The target was 6-carboxy-5,6,7,8-tetrahydropterin synthase from Actinomycetes.

Target sequence: MFEITKRFTIEAAHFLPLVPDQHPCANMHGHSYVVEVSVAGELDEYGWVMDFAEIGSVFEPIRTLLDHRLLNDVAGLENPTSEIMSQWIFESMRPNVPRLAWVKVSETATSSSTYRPG

Starting binder: RPPLNIDFSRFDSVVEAVNYYWEIYKGRLPAEDLSDEDLEYLRSLSPRDFFRVLFDAWDEYLAQ

Co-folded model of the target and the binder:
Amino acid sequence: MFEITKRFTIEAAHFLPLVPDQHPCANMHGHSYVVEVSVAGELDEYGWVMDFAEIGSVFEPIRTLLDHRLLNDVAGLENPTSEIMSQWIFESMRPNVPRLAWVKVSETATSSSTYRPG
Amino acid sequence: RPPLNIDFSRFDSVVEAVNYYWEIYKGRLPAEDLSDEDLEYLRSLSPRDFFRVLFDAWDEYLAQ
């Protein structure tokens, strides 16, 4: 059993509408998010779990929807915590990546959220 | 609606640019590189429209 990971960058703005007004996250702010996508399985005839280029192709529509955007305007991301963002990305990719294991969204170098079904 | 006259070449990323002009929008930095007309326009926008306008302007800058 192997697990492979591919990393993407999304540059976007957000605010968290449910926190108190004095909380720093209530202010709109831009972030460079790192999105890590993990796929688990056995090796194929090439010795791969999955072609990294195929993972990139499945992610590209997501990047187009989120990159250079206010995340709050994307359906399902009206409250765009990194937790909700990781789940949203996972569910968007799952139909095309059935062995998707988890998605991790890092909002800063030191903080991240991982969504793993189950 | 007027076109923004922003020199985006001074920024390394769109995030750096939008965060810089957000501080100007909030009044935390002086608007030295914006005309009075551009500053008034930006401050007339909701925060939501502010980020949309700046992201669009950056994408236009990159298309040149």

All structures, and all gains, losses and neutral effects, were computed rather than measured.

## Trial 1: S13E and V14A

As for S13E and V14A, the binder was predicted to bind about as well as the starting design, which remained the reference (the best design so far). The edits lay where a loop entered helix 1. Neither version could be placed reliably on the target, so no contacts could be compared.

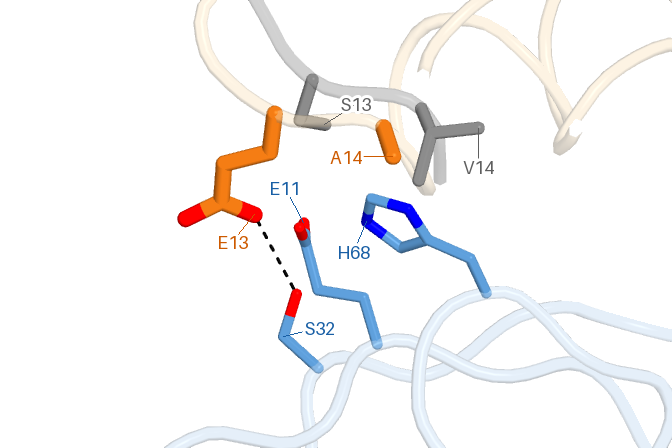
Binder edits S13E and V14A with target E11, S32 and H68, showing old side chains in gray, new ones in orange and target residues in blue. Throughout, dashed lines are the polar contacts of just the one model drawn; the description keeps to bonds found in a majority of the models.

## Trial 2: F55S

When F55S was made, predicted recognition of the target deteriorated, and the edit was dropped. Serine removed a large aromatic surface from helix 3, possibly one useful for packing, but the binding mode was uncertain before and after.

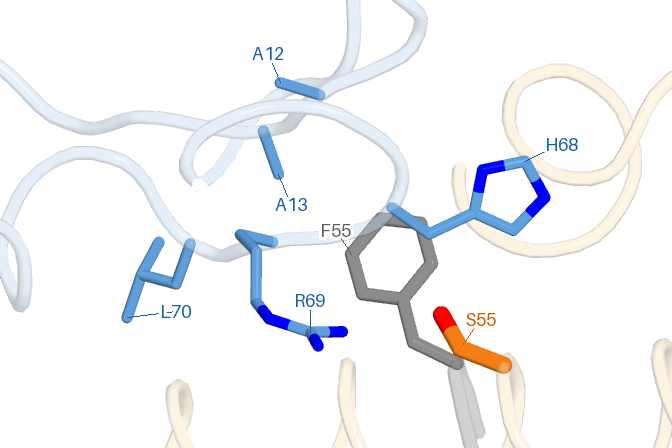
Binder edit F55S with target A12, A13, H68, R69 and L70.

## Trial 3: K26R and F51Q

With K26R and F51Q, the modelled binder held the target less firmly, and neither was kept. The first preserved a positive charge in helix 1, while the second made a hydrophobic site in helix 3 polar. No dependable contacts were available to explain the loss.

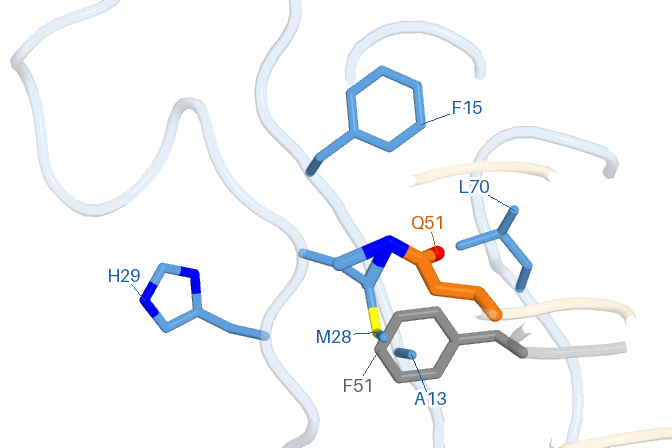
Binder edit F51Q with target A13, F15, M28, H29 and L70.

## Trial 4: N19Y

Computed affinity after N19Y was reduced, leaving the reference unchanged. A small amide in helix 1 became a bulky phenol, which may have fitted poorly, although the binder's placement remained unresolved.

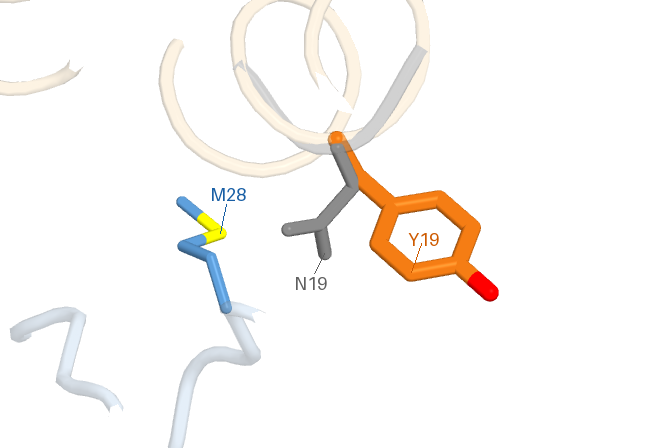
Binder edit N19Y with target M28, the old binder superimposed on the new pose.

## Trial 5: R52N

As for R52N, the binder ended up with better predicted binding and became the reference. A well-defined pose emerged, in which N52 in helix 3 hydrogen-bonded to target D73 and the backbone of target L70. The short, neutral amide probably suited this site better than a long cation close to target R69.

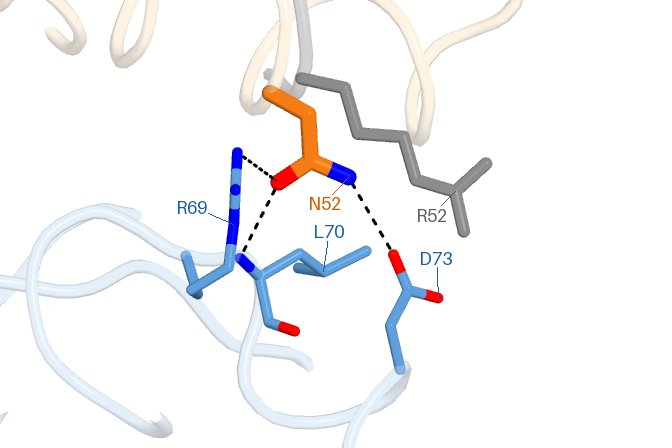
Binder edit R52N with target R69, L70 and D73.

## Trial 6: N52Y and D59H

Once N52Y and D59H were introduced, modelled recognition deteriorated, and both were discarded. The pose became uncertain. Binder N52 had bonded to target L70 and D73, while D59, also in helix 3, had touched and hydrogen-bonded to target H68. Disturbing either polar contact could have accounted for the decline.

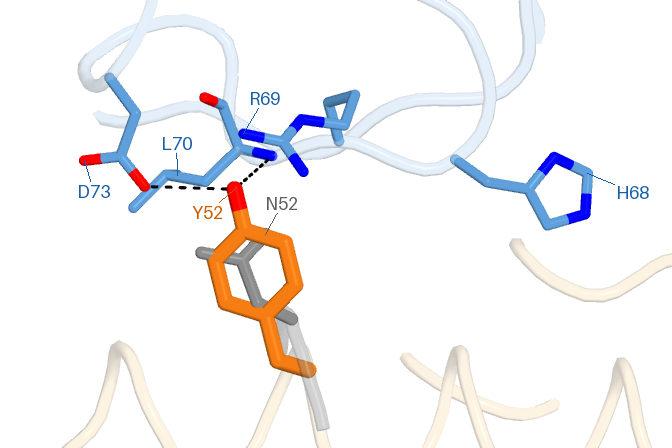
Binder edit N52Y with target H68, R69, L70 and D73.

## Trial 7: F55D and W58M

With F55D and W58M, the binder was predicted to hold the target far less firmly, so the reference stood. In helix 3, F55 had rested against target A12, A13, H68 and R69, whereas W58 had only grazed H68. The variant had no reliable placement. Loss of the phenyl ring seemed the likelier cause, consistent with F55S, although this pair did not isolate it.

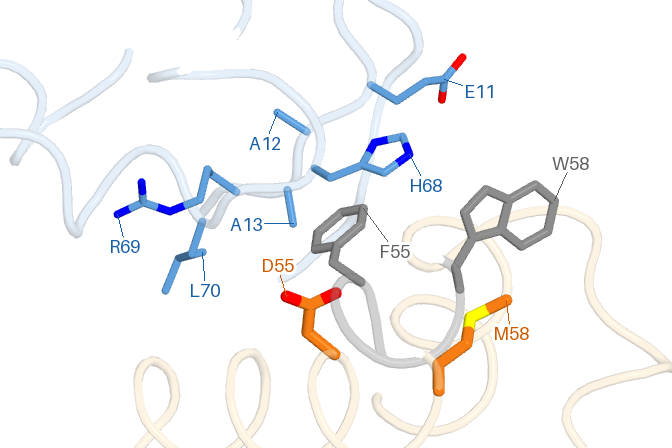
Binder edits F55D and W58M with target A12, A13, H68 and R69.

## Trial 8: D56T and W58L

Predicted affinity after D56T and W58L was greatly reduced, and neither was retained. The pose again became unclear. Neutral threonine could not reproduce the salt bridge from D56 in helix 3 to target R69, which plausibly mattered more than the marginal contact of binder W58 with target H68.

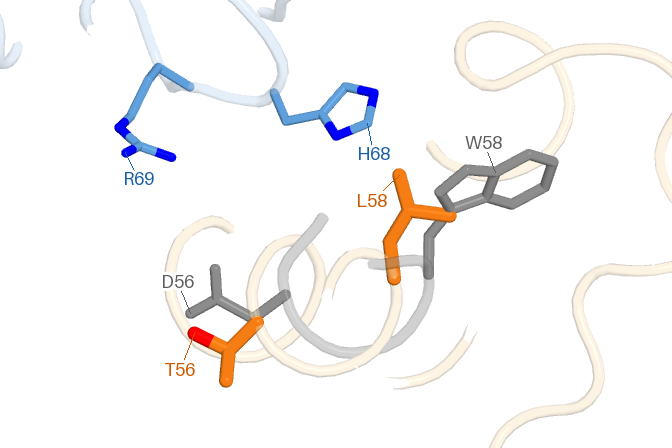
Binder edits D56T and W58L with target H68 and R69.

## Trial 9: S13D and N52W

As for S13D and N52W, computed binding ended up far worse, and the pair was rejected. No trustworthy pose remained. Tryptophan may have been too large for the site where N52 had bonded to target L70 and D73. Aspartate in the binder loop might also have repelled target E11, which S13 had brushed.

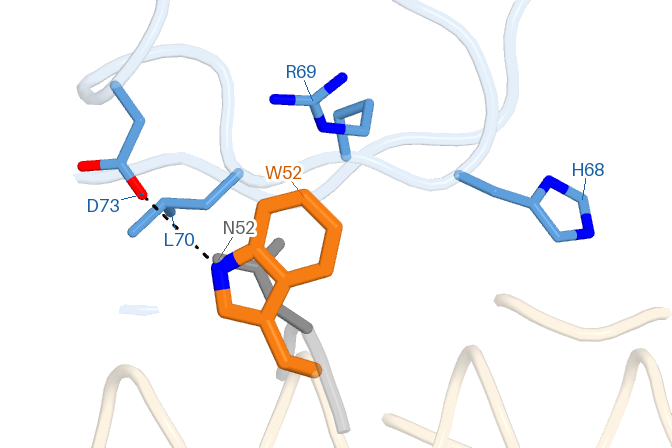
Binder edit N52W with target H68, R69, L70 and D73.

## Trial 10: F51P and N52H

When F51P and N52H were made, predicted recognition improved, and both entered the reference. Binder H52 kept a hydrogen bond to target D73 and, in place of the backbone bond to L70, packed against R69 and L70. Binder P51 lay against target M28 and L70, whereas F51 had met A13 and M28.

Elsewhere, binder W22 gained packing against target M28 and a hydrogen bond to its backbone. Binder P47 and R48 lost their packing against M28, as did D59 against target H68. Histidine's combination of a compact ring and polar atoms may have helped, but the two edits could not be credited separately.

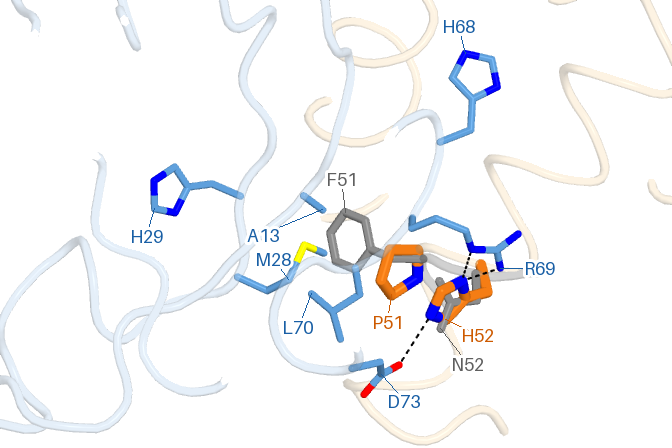
Binder edits F51P and N52H with target A13, M28, R69, L70 and D73.

## Trial 11: V14A and N19D

With V14A and N19D, the modelled binder held the target more firmly and became the reference. In helix 1, A14 retained valine's contact with target H68 but not its packing against E11. Binder D19 preserved the hydrogen bond to the target G30 backbone and added packing against H29. A carboxylate may have accepted that bond more strongly than an amide, though its contribution was not isolated.

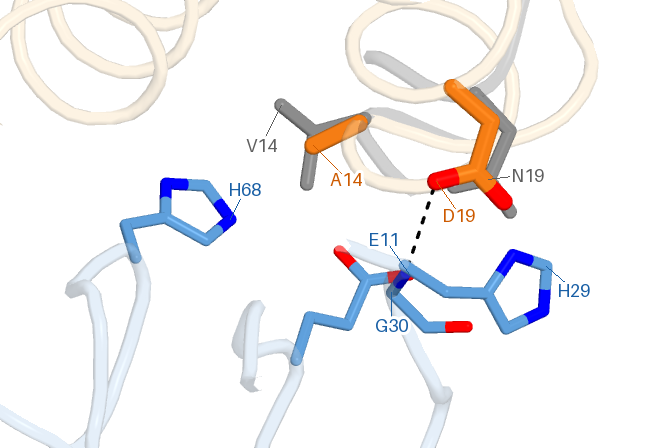
Binder edits V14A and N19D with target E11, H29, G30 and H68.

## Trial 12: E23Q and R48Y

Expected affinity after E23Q and R48Y was sharply reduced, and both were dropped. Binder loop residue 48 exchanged a salt bridge with target D73 for packing against F15 and L70. Binder H52 also lost its bond to D73, turning to the L70 backbone. In helix 1, E23 had only skimmed target N27, and Q23 made no consistent contact. Losing these partners of D73 was a plausible cause, but removing the charge of E23 could also have contributed.

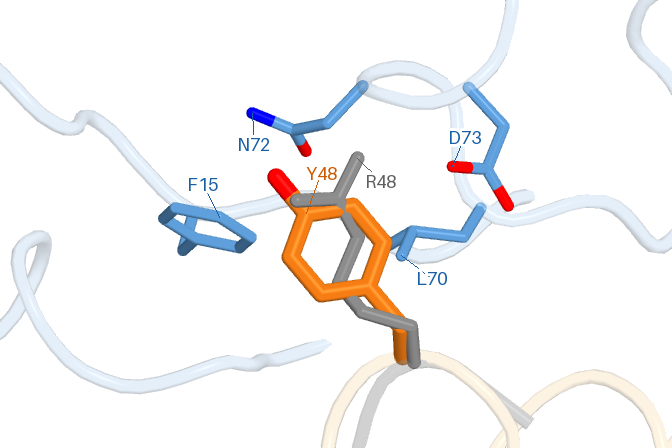
Binder edit R48Y with target F15, L70, N72 and D73.

## Trial 13: S13H and W58N

As for S13H and W58N, the binder was predicted to bind better, and both were carried forward. Where S13 had scarcely reached target E11, H13 packed against it and formed a hydrogen bond. The binder's A14 backbone also bonded to E11, and V18 gained contact with target M28. Binder N58, like W58, only grazed target H68, so the contacts pointed to position 13 without proving it responsible.

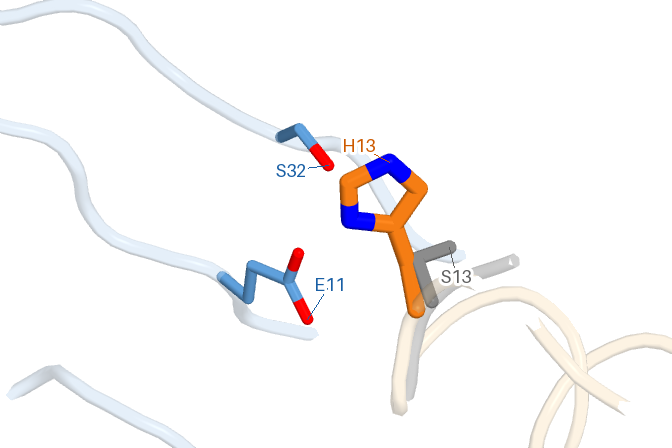
Binder edit S13H with target E11 and S32.

## Trial 14: D19E and R28W

Once D19E and R28W were introduced, computed recognition deteriorated, and the reference was kept. Binder E19 retained aspartate's contacts and added packing against target G30. Loop residue W28 packed against target N27, sacrificing arginine's hydrogen bond to it. Binder V15 gained a backbone bond to target E11 but lost packing against A12, and binder V18 and P51 no longer packed against target M28. The larger side chains may have shifted the binder.

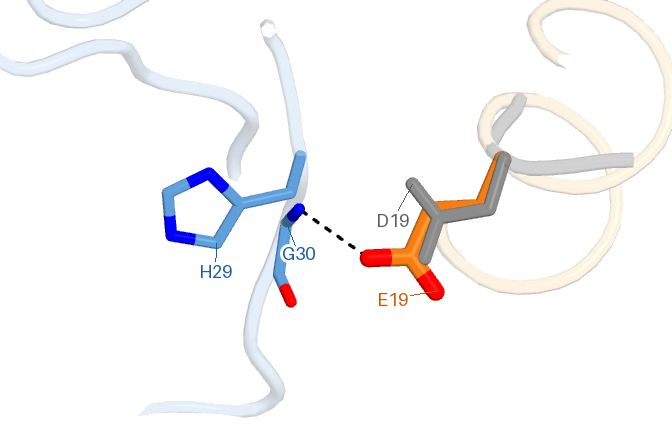
Binder edit D19E with target H29 and G30.

## Trial 15: H52Q

With H52Q, the modelled binder held the target much less firmly, and the edit was discarded. Histidine had hydrogen-bonded to target R69 and D73 and packed against R69 and L70. Glutamine bonded only to the target H68 backbone, and the salt bridge from binder D56 to R69 disappeared. Since the shorter asparagine had reached D73, geometry appeared to matter more than polarity alone.

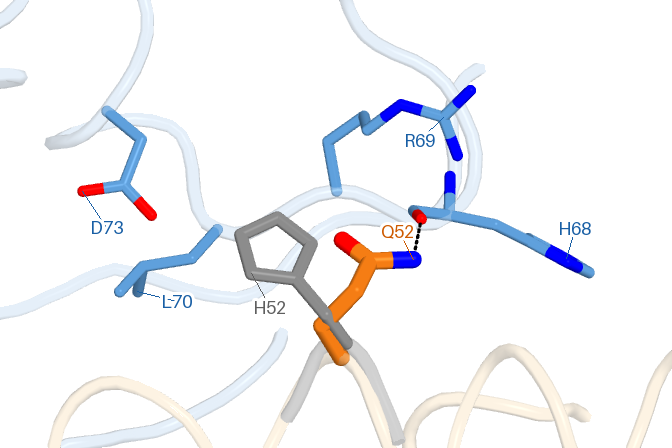
Binder edit H52Q with target H68, R69, L70 and D73.

## Trial 16: E23S

Predicted affinity after E23S was greatly reduced, and the reference stood. The faint contact with target N27 vanished, which hardly explained so large a loss. Farther away, binder R48 lost its hydrogen bond to the target N72 backbone, and binder D56 its salt bridge to target R69. Glutamate in helix 1 may therefore have supported the interface indirectly.

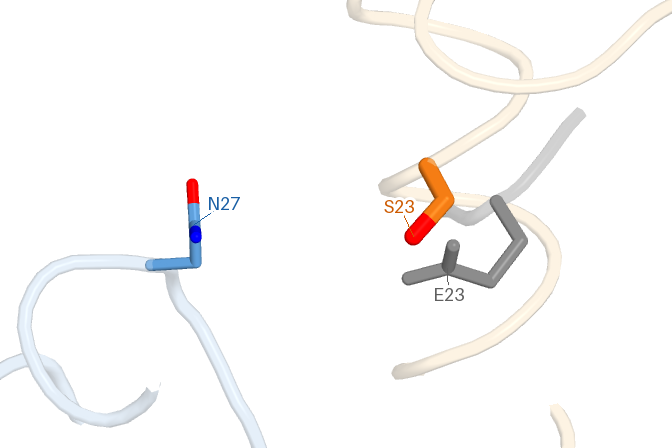
Binder edit E23S with target N27.

## Final design and target preferences

The best design came from trial 13 and carried S13H, V14A, N19D, F51P, R52H and W58N. It was predicted to bind far better than the starting binder, with a confidently modelled interface.

Final binder: RPPLNIDFSRFDHAVEAVDYYWEIYKGRLPAEDLSDEDLEYLRSLSPRDFPHVLFDANDEYLAQ

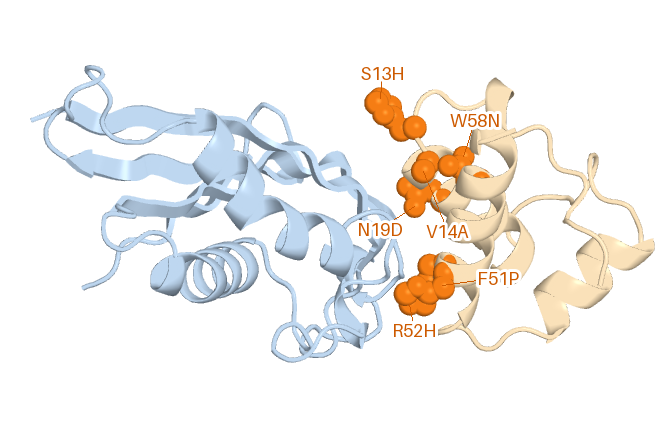
The final complex, with the target in pale blue, the binder in pale orange and side chains differing from the start as orange spheres.

The predictions favored polar and charged partners for the target segment from H68 to D73. Binder position 52 did best with a compact side chain that bonded to D73, namely histidine or, earlier, asparagine. Around it, binder R48 paired with target D73, D56 with R69 and D59 with H68, while aromatic F55 covered target A12, A13, H68 and R69.

Elsewhere, the favored design offered a hydrogen-bonding histidine at binder position 13 to target E11, beside a small A14, and a short acceptor at 19 to the target G30 backbone. Nonpolar binder V18, W22 and P51 surrounded target M28, and binder W22 and R28 bonded to target N27. Binder position 58 did not require an aromatic ring.

Single edits argued against arginine or glutamine at binder position 52, serine at 55, tyrosine at 19 and serine in place of the seemingly peripheral E23. Paired edits suggested, less directly, that predicted binding also suffered from bulky aromatics at 52 and from removing the charges of R48 or D56.